The target is a transcriptional regulator from Alphaproteobacteria: MLSGIQIKMARSALDWSLKDLADACGLSEKTIRRLESERMIQSTTVKTLTLVKSTLEAAGIEFLGTPDDRPGIRIGRPSSKCE

The starting binder is a nanobody (VHH): QVQLQESGGGLVQAGGSLRLSCAASGTDFVFPYMGWYRQAPGKEREFVAAIHITGDAKYADSVKGRFTISRDNAKNTVYLQMNSLKPEDTAVYYCAVAAVNRRSYSLRSYWGQGTQVTVSS

In silico complex, binder last:
């Protein structure tokens, strides 16, 4: 479970625009803006959240905490899945 | 630097099949989203299909049920299997990838040179 602020933190840390994240996820900028505005991203958006979360994790983001308990991020080098 | 190697285009009779391939390479890059666009003469470039690193795929309405996109994450290669081809599928097909540099975190789009697909009636 992620909050919109955690997505915004991650995108900002990577220095990505809304368009950058949208393009990397295969989503619209409107969709990204909507997700970033939500305090607690609803379970009914699980597919969209999975695309965004997986994209940001592949780029090197680690999500920490929960929407209700110290929501945050850590930046690290992306791991190689094929090693 | 990111390089894209496209293959698989050509001439085919209506009702036939072709398989396009695009291998993306680049030291320290990851490719969260890969896909295909096409451009027929005198028309705007249009979306065909794309696939996320998770395997989630999207298709333009005009190709649903006929085209299948897949990817091999170990090889960073995206494939487009095109079945039941129609003359209106005639276009230059471009591989397009979102590429993230794992060191700088920069994101850029890269485009292939294009592969001609011609479907004769």

The site combines a largely nonpolar surface (target Leu14, Trp16, Ala58, Ala59, Ile75 and Pro78), an acidic helix end and turn (Asp20 to Gly26), and a helix face bearing Lys47, Leu51 and Thr55. The nanobody meets it with all three CDR loops. Numbering is sequential along each chain rather than by an antibody scheme. All structures and outcomes here are computed predictions, untested by experiment. Each variant is compared with its parent, the best design up to that point.

The first variant pairs Phe29→Asn with Tyr33→Lys in CDR1. Phe29 has no stable contact with the target, while Tyr33 lies against target Ala24, Cys25 and Gly26. The predicted effect is positive, and both substitutions are kept. Lys33 rests against target Asp23 and hydrogen-bonds to its backbone, and binder Val30 and Ile53 gain contacts along target Pro78 to Ser80. Asn29 finds no steady partner, but the two contributions cannot be separated.

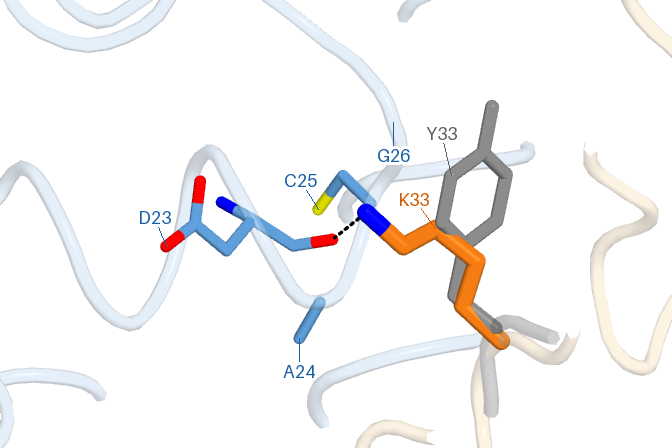
Tyr33→Lys is shown with the old side chain in gray, the new one in orange and target Asp23 to Gly26 in blue. The close-ups each come from a single predicted structure, whose polar contacts are dashed; a bond that most other predictions lack is treated as absent in the text.

Pro32→Leu replaces a CDR1 proline that only grazes target Ala24 and Thr55. This has a positive predicted effect, and the variant becomes the parent. Leu32 reaches target Trp16, and binder Val100 adds a contact with target Pro78. The longer hydrocarbon side chain probably covers nonpolar surface that proline leaves open.

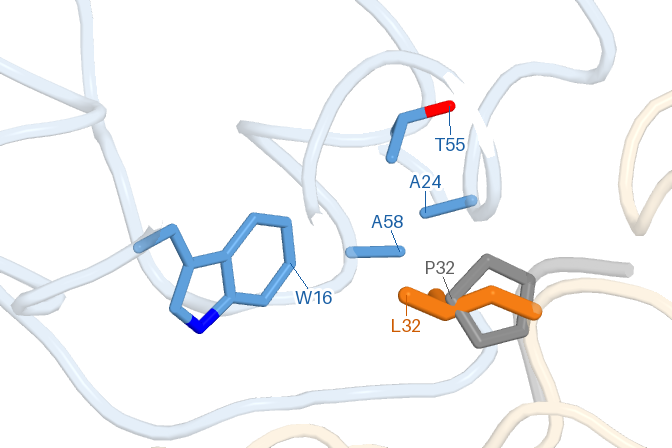
Pro32→Leu is shown with target Trp16, Ala24, Thr55 and Ala58.

In CDR3, Asn101→Val alters a residue in marginal contact with target Pro78. The predicted effect is neutral, so the parent stands. Valine is just as peripheral, which suggests that its hydrophobic surface has little to bury against.

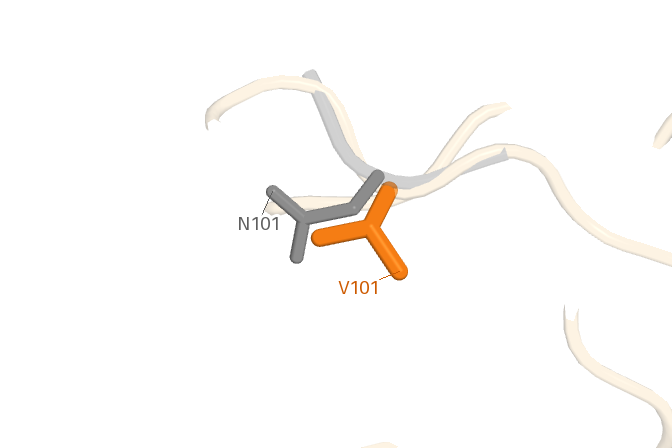
Asn101→Val is shown with no target residue near enough to draw.

Val30→Met lengthens a CDR1 side chain that sits against target Pro78 and Ser79. The predicted effect is negative, and valine stays. Met30 keeps Pro78 but trades Ser79 for target Ala58, while binder His52, Asp56 and Val100 lose contacts with target Cys25, Leu51 and Ala59, respectively. Although other contacts form, the extra length may shift the neighboring loops out of place.

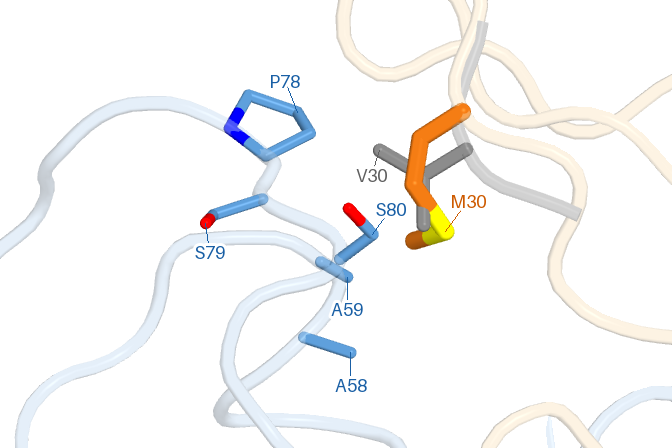
Val30→Met is shown with target Ala58, Pro78 and Ser79.

Val100→Leu enlarges a CDR3 residue nestled among target Trp16, Ala59 and Pro78. Its predicted effect is strongly negative, and it is dropped. Leu100 loses Trp16, and binder Leu107 parts from target Ala24. The space appears to suit compact, β-branched valine better than a side chain that branches farther out.

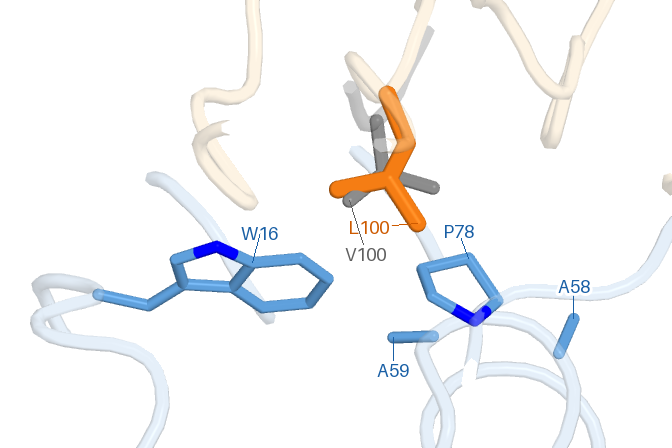
Val100→Leu is shown with target Trp16, Ala59 and Pro78.

His52→Gln and Asp56→Gln come together in CDR2. His52 touches target Cys25 and Leu51 and hydrogen-bonds to Thr55, while Asp56 touches Leu51 and forms a salt bridge with target Lys47. The pair has a large negative predicted effect and is not kept. The glutamines preserve the packing, and Gln52 bonds to the backbone of target Ala24, but the Thr55 bond and the salt bridge disappear. Either loss, or both, could account for the result.

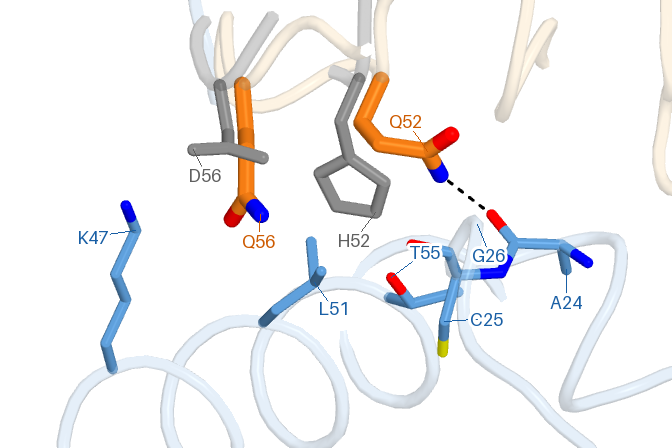
His52→Gln and Asp56→Gln are shown with target Ala24, Cys25, Lys47, Leu51 and Thr55.

The next variant combines Lys33→Ile with Tyr105→Asp. Lys33 bonds to the backbone of target Asp23. Tyr105, in CDR3, lies against target Leu14, Ile75 and Pro78, bonds to the Gly76 backbone, and uses its own backbone to bond to Trp16. The predicted effect is strongly negative, and the parent is retained. The variant cannot be placed reliably on the target, so its contacts are unknown. A short, charged side chain in a nonpolar pocket is a plausible cause, though Ile33 may contribute.

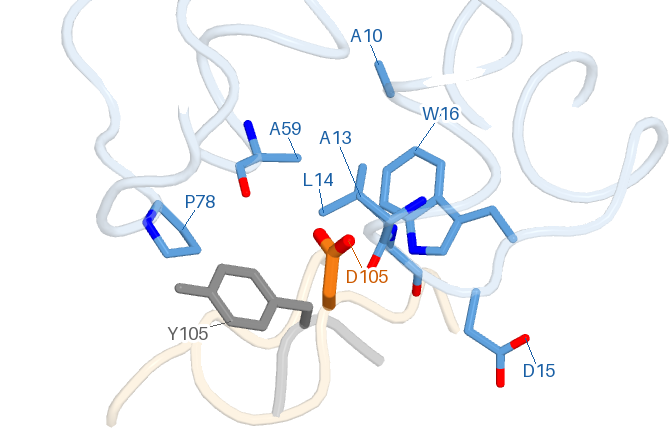
Tyr105→Asp is shown overlaid on the parent's pose, near target Leu14, Asp15, Trp16 and Pro78.

Tyr105→Trp puts a larger ring where tyrosine meets target Leu14, Ile75 and Pro78. The prediction is essentially unchanged, and tyrosine stays. Trp105 reproduces the packing and both hydrogen bonds, so the pocket seems to accept extra bulk without rewarding it.

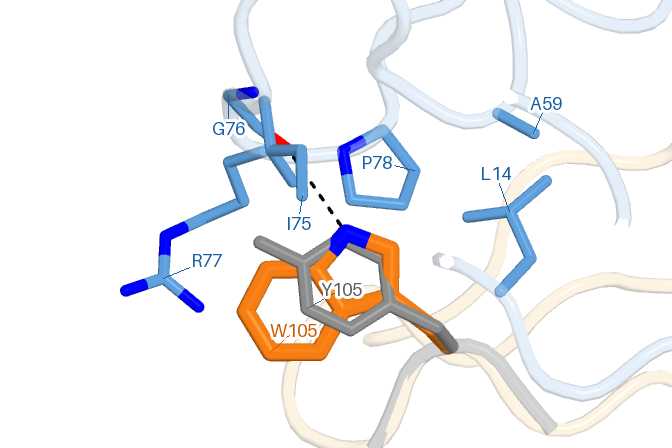
Tyr105→Trp is shown with target Leu14, Ile75, Gly76 and Pro78.

Tyr105→His places a smaller, more polar ring in the same pocket. Here the predicted effect is negative, and the variant is set aside. His105 keeps both hydrogen bonds but no longer reaches target Ile75, suggesting that filling the pocket matters in its own right.

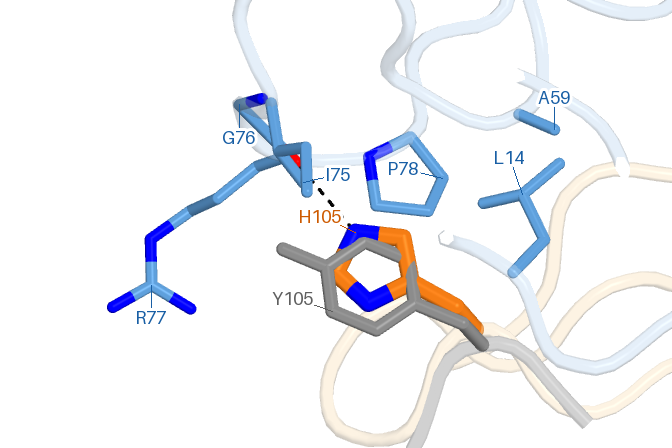
Tyr105→His is shown with target Leu14, Ile75, Gly76 and Pro78.

Leu32→Tyr changes the CDR1 residue that contacts target Trp16. With a negative predicted effect, it is not carried forward. Tyr32 touches target Ala24 instead, binder Val30 moves from target Pro78 and Ser79 to Ala58, and binder His52 loses target Cys25. The ring may be too bulky to fit without displacing its neighbors.

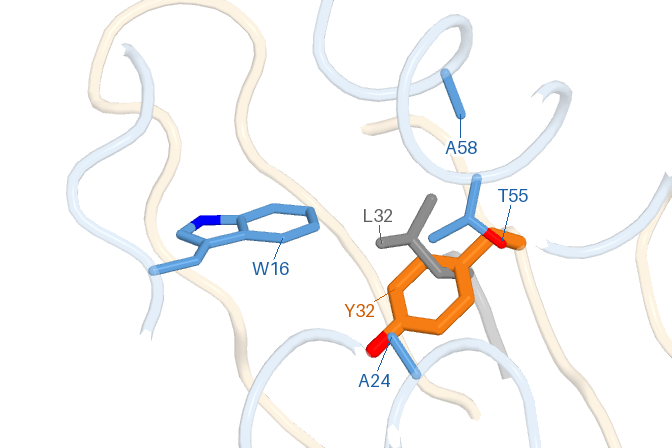
Leu32→Tyr is shown with target Trp16, Ala24, Thr55 and Ala58.

Lys33→His replaces the lysine bonded to the backbone of target Asp23. The predicted effect is negative, leaving the parent in place. His33 bonds to the backbone of target Ala24, but binder Val30 and Val100 both lose target Pro78, and binder Arg103 comes near the like charge of target Arg77. Accommodating the shorter, stiffer side chain may tilt the binder away from its contacts on that loop.

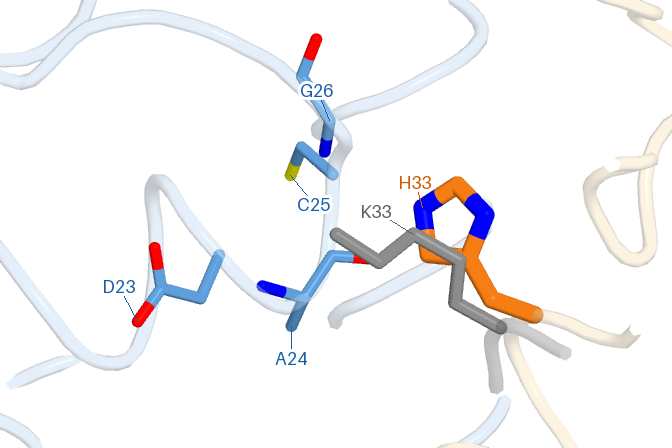
Lys33→His is shown with target Asp23 to Gly26.

Asn101→Leu and Tyr105→Asp change one CDR3 residue at the fringe of target Pro78 and another in the pocket by target Leu14 and Ile75. Their predicted effect is strongly negative, and neither is kept. No dependable binding arrangement emerges. Because valine is tolerated at binder position 101, aspartate is the likelier cause, although this variant does not isolate it.

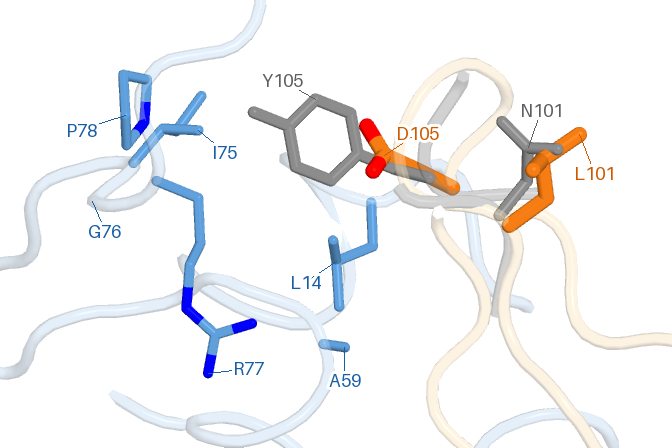
Tyr105→Asp and Asn101→Leu are shown with target Leu14, Ile75 and Pro78.

Tyr105→Glu alters the same pocket residue, alongside Leu107→Ile at a CDR3 position touching target Trp16, Asp20 and Ala24. A large negative effect is predicted, and the parent stands. The binder's placement is again uncertain. The cost of stripping water from a carboxylate would fit all three acidic variants, but each carries a second substitution.

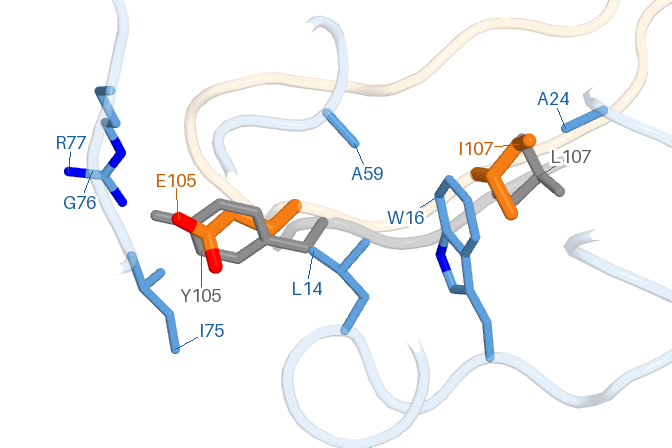
Tyr105→Glu and Leu107→Ile are shown with target Leu14, Trp16, Ala24 and Ile75.

Tyr105→Arg exchanges the ring beside target Leu14, Ile75 and Pro78 for a long, basic side chain. The predicted effect is neutral, so tyrosine remains. Arg105 touches the same residues and keeps both hydrogen bonds. An aromatic ring thus appears dispensable, perhaps because arginine supplies similar reach and a flat end group.

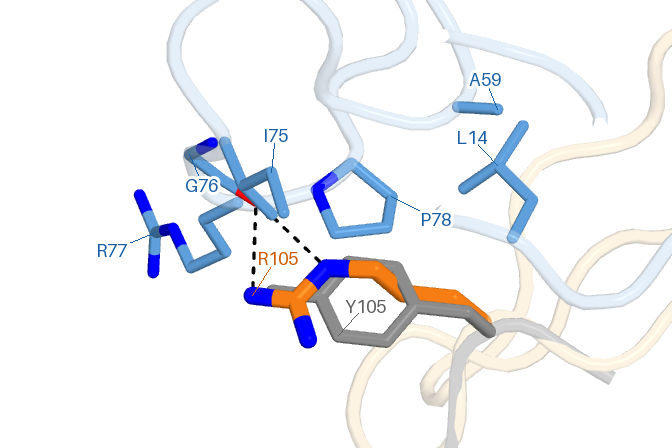
Tyr105→Arg is shown with target Leu14, Ile75, Gly76 and Pro78.

Lys33→Leu removes the charge from the CDR1 residue bonded to the backbone of target Asp23. The predicted effect is positive, and this variant becomes the parent. Leu33 settles against target Gly26, and neighboring binder Leu32 gains target Ala24. Glycine leaves its backbone exposed, and covering this turn with hydrocarbon apparently outweighs the lost hydrogen bond.

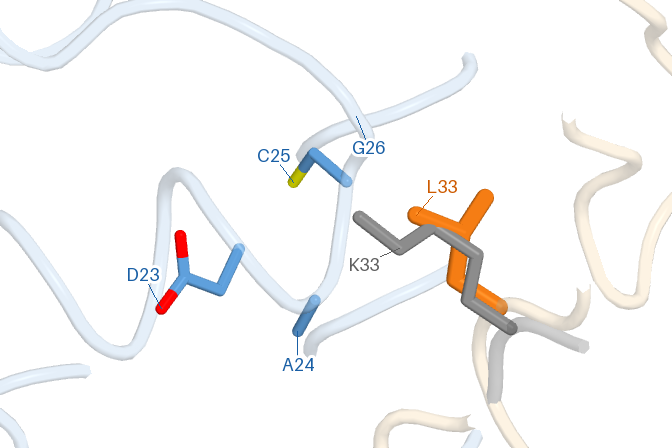
Lys33→Leu is shown with target Asp23 to Gly26.

Val100→Leu recurs in the new parent, where valine still contacts target Trp16, Ala59 and Pro78. The effect is predicted to be negative, and valine is retained. Leu100 again loses Trp16, and binder Val30 loses target Pro78. A new hydrogen bond from binder Arg102 to target Ser80 seems unable to offset the poorer fit.

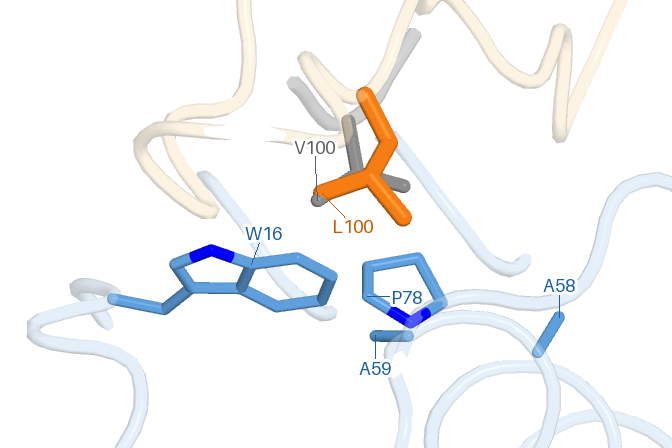
Val100→Leu is shown with target Trp16, Ala58, Ala59 and Pro78.

Arg103→Lys changes a CDR3 residue that only brushes target Arg77. No appreciable effect is predicted, and arginine stays. Lys103 keeps the charge and makes no lasting contact, consistent with a position at the edge of the interface.

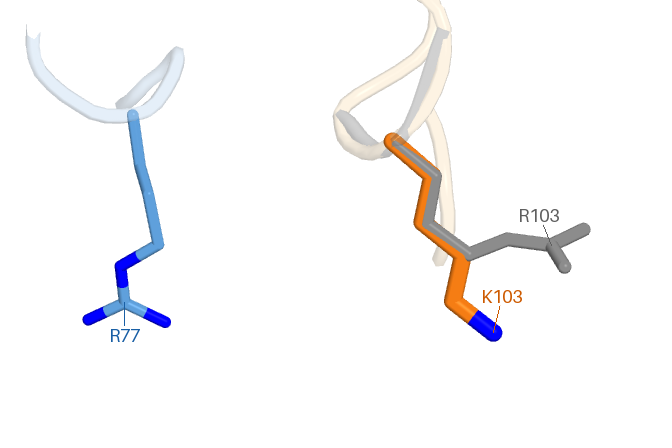
Arg103→Lys is shown with target Arg77.

The best design overall carries Phe29→Asn, Pro32→Leu and Tyr33→Leu: QVQLQESGGGLVQAGGSLRLSCAASGTDNVFLLMGWYRQAPGKEREFVAAIHITGDAKYADSVKGRFTISRDNAKNTVYLQMNSLKPEDTAVYYCAVAAVNRRSYSLRSYWGQGTQVTVSS

It is predicted to be far better than the starting nanobody, and its interface is modelled with confidence.

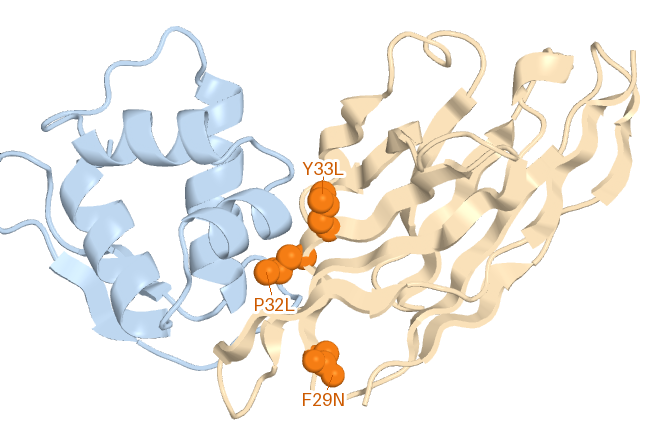
The final complex is shown with the target in pale blue, the binder in pale orange and the side chains that differ from the start as orange spheres.

Against this target, the predictions favor closely fitted nonpolar side chains supported by a few polar contacts. In CDR1, that means Val30 against target Pro78 and Ser79, and leucines at positions 32 and 33 over target Ala24 and Gly26. In CDR2, His52 and Asp56, tested only as a pair, supply a hydrogen bond to target Thr55 and a salt bridge to Lys47. In CDR3, the preference is for compact Val100 beside target Trp16 and a side chain at 105 large enough to reach target Ile75, whether tyrosine, tryptophan or arginine. Binder Leu107 also covers target Trp16 but is never varied alone, while positions 101 and 103 appear to matter little. The predictions disfavor longer side chains at 30 and 100, tyrosine at 32, histidine at 33 or 105, paired glutamines at 52 and 56 and, probably, an acidic residue at 105.